The starting design was a 94-residue minibinder that lay with its first and third helices against a mostly helical surface of its target, an HPt domain-containing protein from Kiloniella. Nothing was measured in a laboratory: every structure was computed, and each effect was judged from the predicted interface.

Target: MSNEVGEETIPFLVEQFRTDLRTHLAGVLDAARVHDVQELERESHTLKSVSGTFGALRLQERMRLINEACRRGEHEPAFKLVADVGDIGSLTMKAYQDN

Starting design: SEERDKRIYRLIKFFLRIQRNMQEQLDDKKIEDTEEVRELKSAMKEFKEIFDRAVKSNGIGLIGKESRKKLSELAIKIFRLYPSIIAKYEEENQ

Structure prediction before any mutation:
Amino acid sequence: MSNEVGEETIPFLVEQFRTDLRTHLAGVLDAARVHDVQELERESHTLKSVSGTFGALRLQERMRLINEACRRGEHEPAFKLVADVGDIGSLTMKAYQDN
Amino acid sequence: SEERDKRIYRLIKFFLRIQRNMQEQLDDKKIEDTEEVRELKSAMKEFKEIFDRAVKSNGIGLIGKESRKKLSELAIKIFRLYPSIIAKYEEENQ
Repeated sequence: MSNEVGEETIPFLVEQFRTDLRTHLAGVLDAARVHDVQELERESHTLKSVSGTFGALRLQERMRLINEACRRGEHEPAFKLVADVGDIGSLTMKAYQDN
Repeated sequence: SEERDKRIYRLIKFFLRIQRNMQEQLDDKKIEDTEEVRELKSAMKEFKEIFDRAVKSNGIGLIGKESRKKLSELAIKIFRLYPSIIAKYEEENQ
């Protein structure tokens, strides 16, 4: 582990990246569930960036809209935009599953 | 085994897709070409060149141990550099 680069390194790093996407998706959903606008703004900003890296463009665009609504103080529109994020996120995660 | 080689090949191809998206993010955000950014771009370029040569020489699913070691070393560098670069950009542009 210390100096060795094993043949499972790339699978491991990709899974860490996938886990990061999953974590921030949960953060967005949790923020909306408890109506925490500051956390929603923060998590949507992060998930927008992570989604872009994965090429998850539908999720990225939804996070952009949510983040923008939060920044403008349009809180109820932001929460309404979260309503189907769970479904969008699940489809995104399924598309990037390791067979 | 054959199934393990296919899985490794698919994961490396998936990582190449992630790298392409990383490049698109750097371009879209117009991130300054600092030494750290140049190092990331160089690592991504080398990764793709090694992968392309290995696949061309050995066919699908037969990426040799030496090539996989080099690809793994580059993957570690890429996964270290890209998040650092993006975090700095996000901090500067909030």

In binder helix 1, F14 rested against target V14, F54 and Y96, and I18 against target F17. In helix 3, F79 met target L13 and F17. Binder I12, F47 and A75 converged on target I10, while R4 and R68 formed salt bridges with target E7.

Residues below belong to the binder unless marked as the target's. Each mutant was built on and compared with the reference, the best design up to that point.

## Mutant 1: I18L/Q25V

Both changes fell in helix 1, where I18 had touched target F17 and Q25 target G52. The predicted effect was negative, so the starting design remained the reference. The mutant could not be placed reliably on the target, and neither change could be singled out.

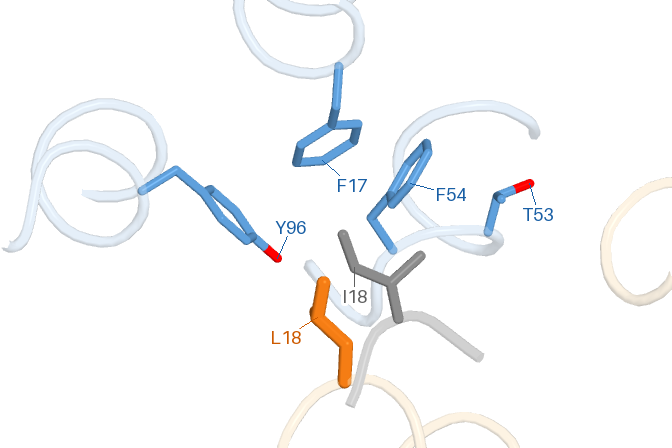
I18L near target F17, T53 and F54, with the old side chain gray, the new one orange and target residues blue. Here and below, any dashes link polar atoms that lie close in one sampled model; some don't hold up in repeat predictions, and the text doesn't count them.

## Mutant 2: I18L/F47L/I76L

Leucine replaced one residue in each helix: I18, F47 and I76, which had met target F17, I10 and T9, respectively. This mutant was expected to be a weaker binder. Its placement was uncertain, but since all these side chains stayed hydrophobic, altered shape was a plausible cause.

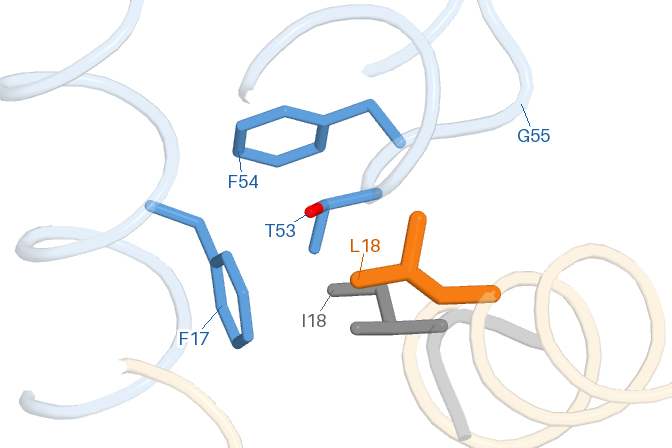
I18L beside target F17, T53, F54 and G55.

## Mutant 3: R7D/F14M/I18V

Along helix 1, R7 had grazed target D98, F14 had covered target V14, F54 and Y96, and I18 had met target F17. The changes had a negative predicted effect. No dependable arrangement emerged. Losing a ring and shortening residue 18 may have loosened the packing, and aspartate may have been repelled by nearby target acids.

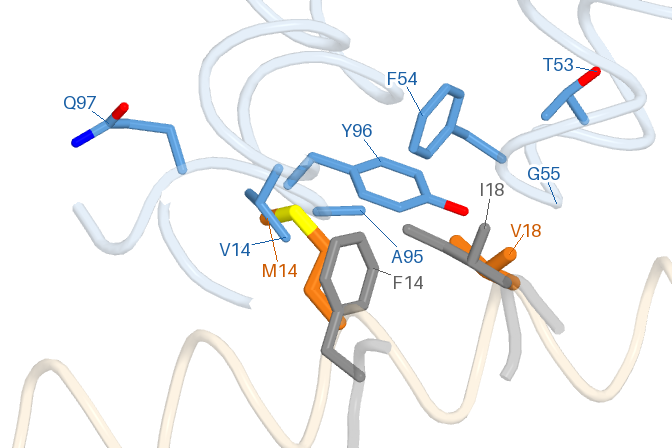
F14M and I18V with target V14, T53, F54 and Y96.

## Mutant 4: I12L/F14W/S72I

This mutant enlarged F14, reshaped I12 beside target I10, and replaced S72 of helix 3, which had hydrogen-bonded to the backbone of target G6. A weaker binder was predicted, with no trustworthy contacts. Isoleucine lacks serine's hydroxyl, so a lost hydrogen bond was one possible cause, and crowding by tryptophan another.

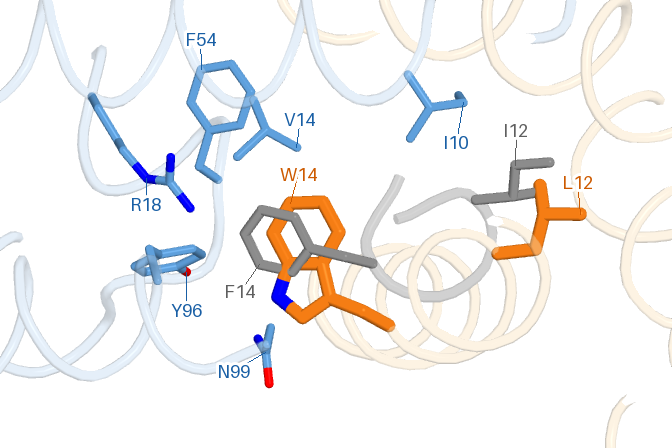
F14W and I12L near target I10, V14, F54 and Y96.

## Mutant 5: R10Q/S72E

R10 in helix 1 had brushed target N99, while S72 had sat against target G6 and T9. The predicted effect was negative. Although the new geometry was unresolved, a longer, acidic side chain at 72 may have fitted poorly so near the target's backbone and its E7.

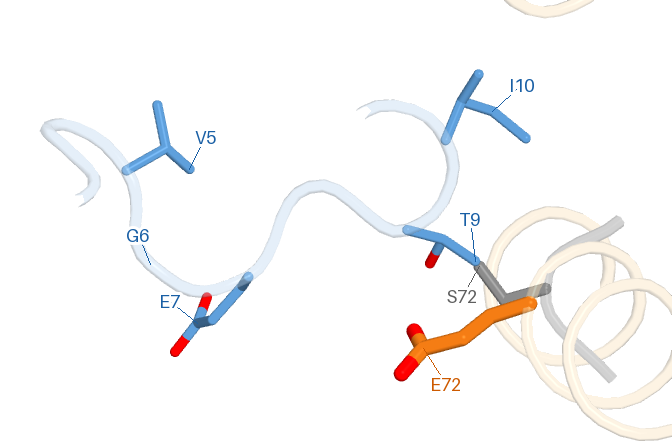
S72E beside target G6, E7 and T9.

## Mutant 6: R7F/E73K

Phenylalanine replaced R7, at the fringe near target D98, and lysine reversed the charge of E73, which had leaned on target V5 from helix 3. The result was expected to bind more weakly. Without a reliable model of the complex, the contacts offered no explanation.

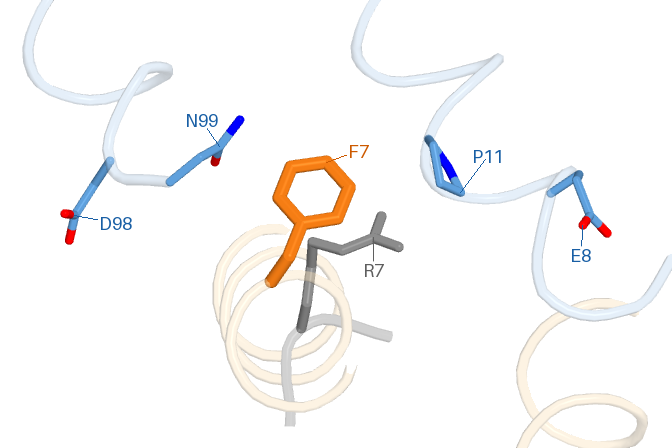
R7F with target E8, P11, D98 and N99.

## Mutant 7: R7K/F47L/L71F

F47 had packed against target I10, which L71 in helix 3 only skimmed, and R7 had lain near target D98. Together the changes were negative in the prediction, and the starting design still stood. The binding geometry was uncertain, though moving an aromatic ring from 47 to 71 may have spoiled the fit around target I10.

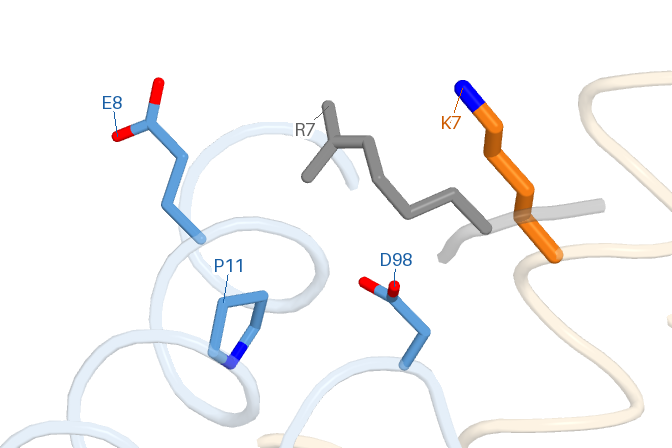
R7K near target E8, P11 and D98.

## Mutant 8: I18L/F79Y/I86M

I18 and F79 had shared target F17, with F79 also touching target L13. Farther along helix 3, I86 had scarcely reached target S49. The predicted effect was positive, and all three changes were carried into the new reference.

L18 now touched target F54 as well as F17, and Y79 added target Q16 to the old ring's partners. M86 made no lasting target contact. Broader packing around target F17 was the likeliest reason: leucine branches farther from the backbone than isoleucine, and tyrosine offers a polar tip suited to a neighbouring glutamine. No change was tested alone, however, and I18L had also appeared in two mutants predicted to be weaker.

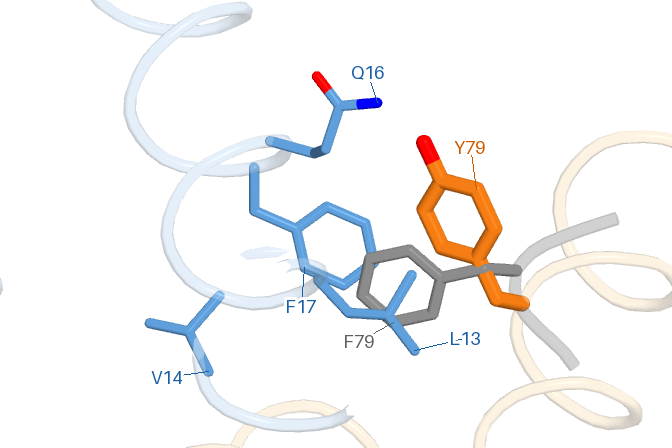
F79Y among target L13, V14, Q16 and F17.

## Mutant 9: F14W/F15K

In the new reference, F14 still met target V14, F54 and Y96, and its neighbour F15 lay on target I10, V14 and F17. Replacing both gave a strongly negative predicted effect, with no credible placement. Lysine probably put a charge against hydrophobic surface, where little could compensate for shedding its water, and tryptophan's bulk may have added strain.

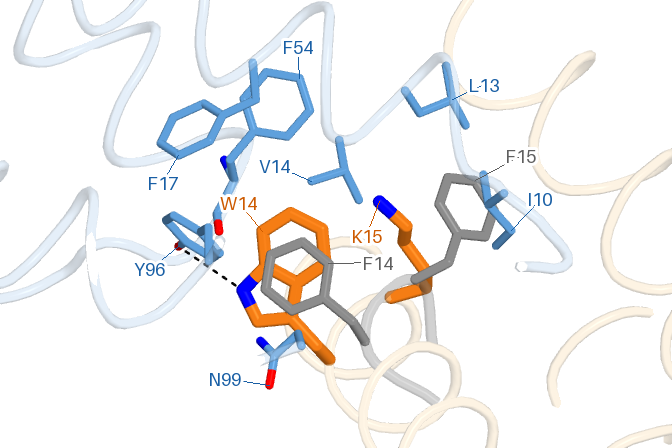
F14W and F15K with target I10, V14, F17, F54 and Y96.

## Mutant 10: F14A/L18I

F14 was cut back to alanine, and L18, which had touched target F17 and F54, reverted to isoleucine. This mutant was expected to be a weaker binder. Its contacts could not be assigned, but both old residues had covered target F54, so that patch may have been left underfilled.

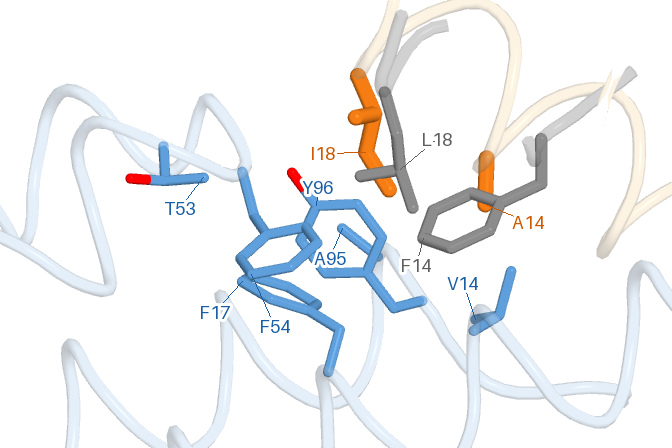
L18I and F14A near target V14, F17, F54 and Y96.

## Mutant 11: R4E/I12V/Q25S

These changes spanned helix 1. R4 had no persistent partner in this reference, whereas I12 touched target I10 and Q25 target G52. A much weaker binder was predicted, and its position was unresolved. Glutamate may have been repelled by the target's acidic N-terminal stretch, while the shorter side chains may have given up packing.

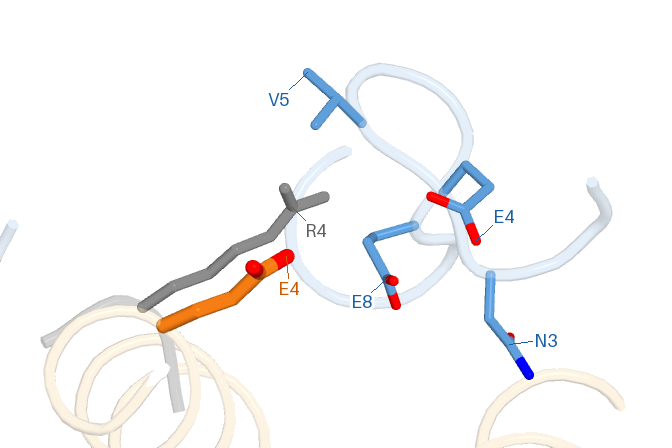
R4E near target E4, V5 and E8, with the mutant overlaid on the reference's pose.

## Mutant 12: N21I/I76A/E90R

N21 in helix 1 had hydrogen-bonded to the backbone of target T53 and F54. In helix 3, I76 had rested on target T9 and E90 had just reached target H45. The predicted effect was strongly negative. With no reliable complex to inspect, the possible causes included a branched side chain crowding the target backbone, a gap at 76 and the charge reversal.

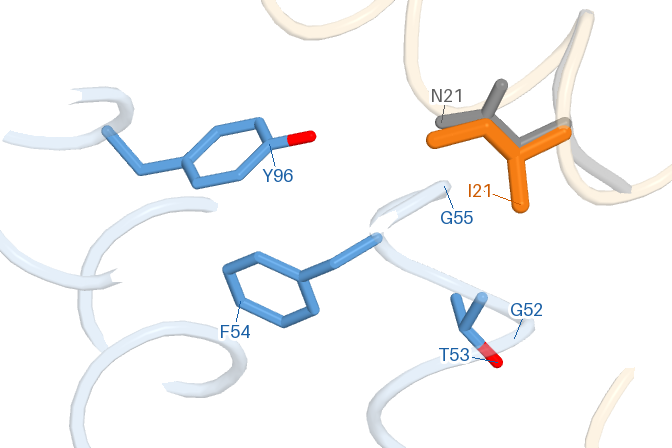
N21I by target T53, F54 and G55, with the mutant superimposed on the reference's pose.

## Mutant 13: Q25R/A75V

Larger residues replaced Q25, against target G52, and A75, against target I10. The mutant was expected to be a far weaker binder, and no convincing arrangement was found. Valine may have overfilled the cluster around target I10, though arginine could equally have been responsible.

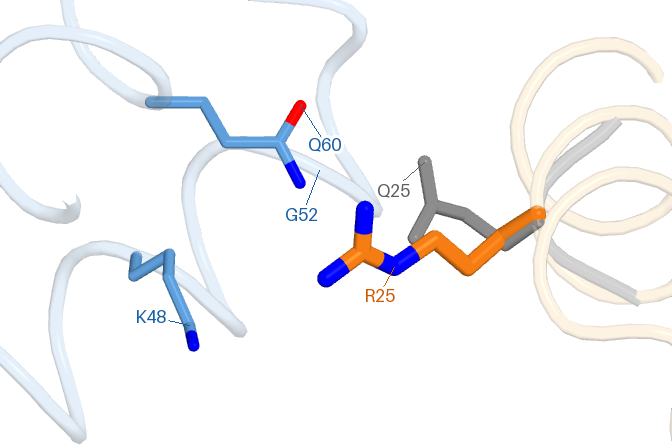
Q25R near target K48, G52 and Q60, with the mutant set in the reference's pose.

## Mutant 14: I12F/Y82F

I12 had contacted target I10, and Y82 in helix 3 had lain on target T53. Phenylalanine at both sites had a large negative predicted effect. The new contacts were uncertain. A ring may have been too bulky at 12, and residue 82 lost a hydroxyl that could have suited the target's threonine.

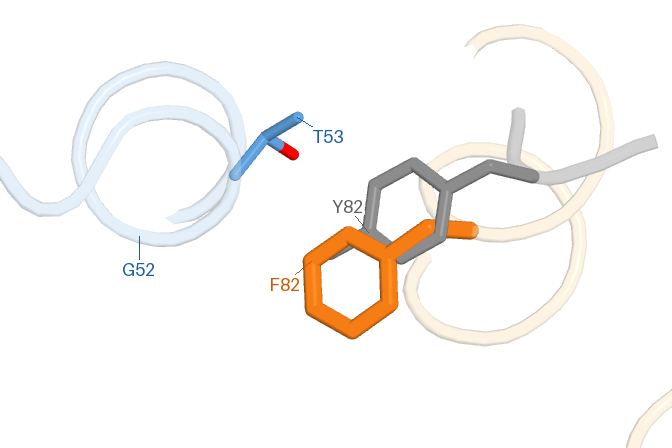
Y82F beside target G52 and T53.

## Mutant 15: R17Q/L18R

R17 had made glancing contact with target Y96, while L18 had nestled against target F17 and F54. Predicted binding was much weaker, so mutant 8 remained the reference. The complex was not modelled reliably, but a charged arginine probably substituted poorly for leucine in this hydrophobic patch.

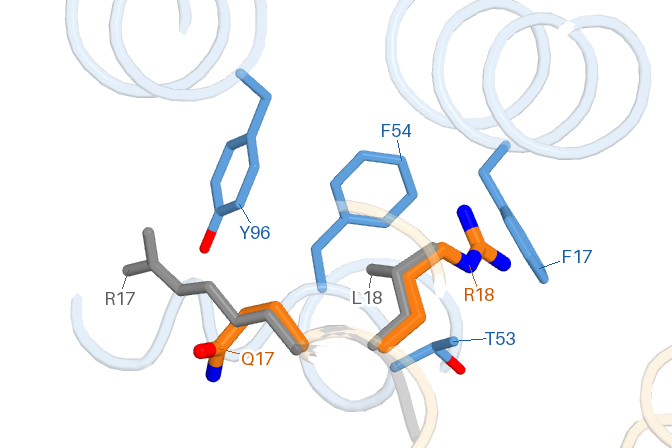
L18R and R17Q near target F17, F54 and Y96, with the mutant overlaid on the reference's pose.

## Mutant 16: L11E/N21G

In helix 1, L11 had packed against target P11 and V14. N21 had bonded to the backbone of target T53 and F54 and touched target G55. The predicted effect was strongly positive, and this mutant became the reference.

E11 kept the contact with target P11 and formed a salt bridge with target R18, while G21 only grazed target G52 and T53. Elsewhere, R4 gained a salt bridge with target E7, R7 gained one with target E8, and I8 settled against target E7. Glutamate's hydrocarbon stem can pack while its tip pairs with a charge, and glycine may have let the helix seat differently. Either could have outweighed the lost hydrogen bonds, but their contributions were not separated.

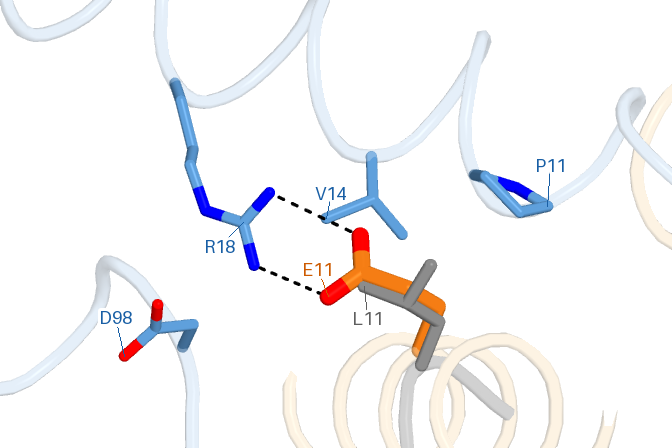
L11E with target P11, V14, R18 and D98.

## Mutant 17: R68K/I76L

Both changes lay in helix 3, where R68 now only brushed target E7 and I76 rested on target T9. The predicted effect was about neutral, and neither was kept. K68 formed a salt bridge with target E7 and L76 reached target L13 as well as T9, but R10 lost its hydrogen bond to the backbone of target N99. The gains and the loss may have cancelled.

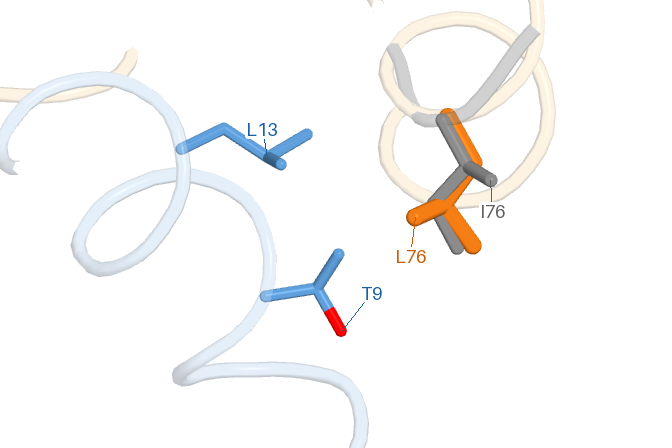
I76L beside target T9 and L13.

## Mutant 18: F15W/A75H/E90Q

F15 had touched target I10 and V14, A75 had also met target I10, and E90 had hydrogen-bonded to target H45 in this reference. The mutant was expected to be a much weaker binder. It could not be positioned with confidence. The larger side chains plausibly crowded target I10, and neutralizing E90 may have added to the cost.

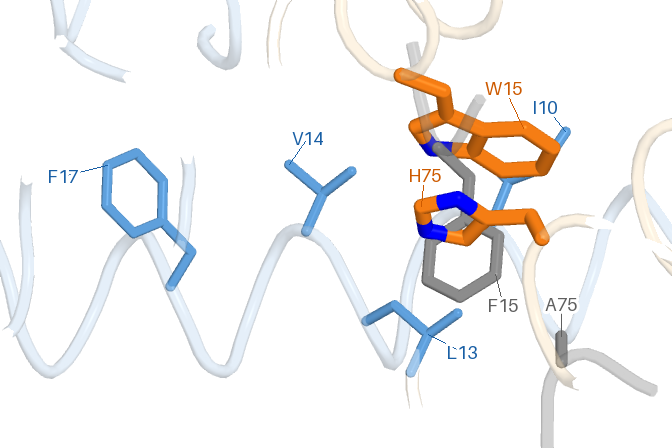
F15W and A75H with target I10, L13, V14 and F17.

## Mutant 19: Q25L/K69H

Q25 had lain against target G52, while K69 in helix 3 had no regular target partner. The predicted effect was negative, leaving the reference unchanged. L25 touched target G52 and T53, M22 also gained contact with target T53, and H69 stayed unengaged. However, R10 lost both its hydrogen bond and its packing with target N99, which may have cost more than the added packing returned.

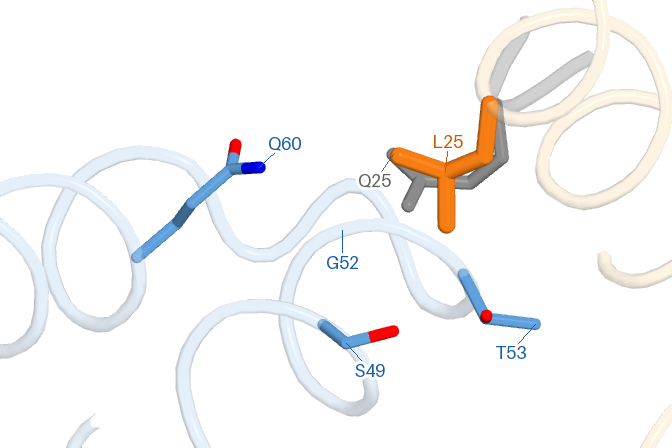
Q25L near target S49, G52, T53 and Q60.

## What the predictions favored

The best design was mutant 16, which carried L11E/I18L/N21G/F79Y/I86M and was expected to be a far stronger binder than the start, with a confidently modelled interface.

Final design: SEERDKRIYREIKFFLRLQRGMQEQLDDKKIEDTEEVRELKSAMKEFKEIFDRAVKSNGIGLIGKESRKKLSELAIKIYRLYPSIMAKYEEENQ

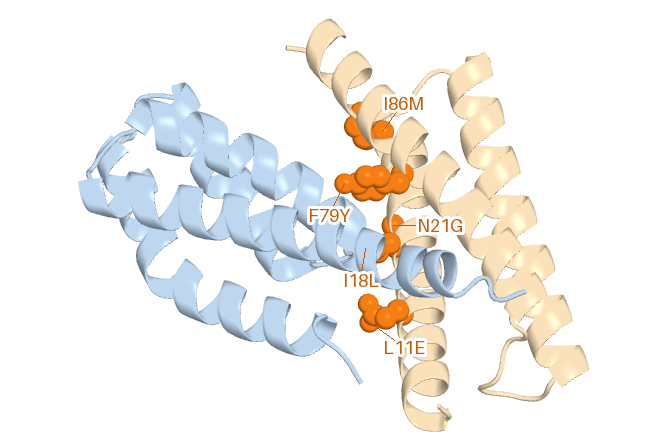
The final complex, with the target pale blue, the binder pale orange and side chains that differ from the start as orange spheres.

The predictions favored a closely fitted hydrophobic centre. Phenylalanine at 14 covered target V14, F54 and Y96, while leucine at 18, methionine at 22 and tyrosine at 79 gathered around target F17. Binder I12, F15, F47 and the small A75 enclosed target I10, and an aliphatic residue at 76 covered target T9.

Around this centre, they favored complementary charges: basic R4, R7 and K65 facing target E7 and E8, and acidic E11 facing target R18. Hydrogen bonds joined S72 and R10 to the backbone of target G6 and N99, respectively, Y82 to target T53, and E90 to target H45. Near target G52, the best design had glycine at 21 and retained glutamine at 25.

Because changes always came in groups, the lessons for single positions remained inferences. Within that limit, the predictions favored avoiding charge at 15 and 18, extra bulk around target I10, acids at 4 and 7, and replacements for F14, Q25 or S72.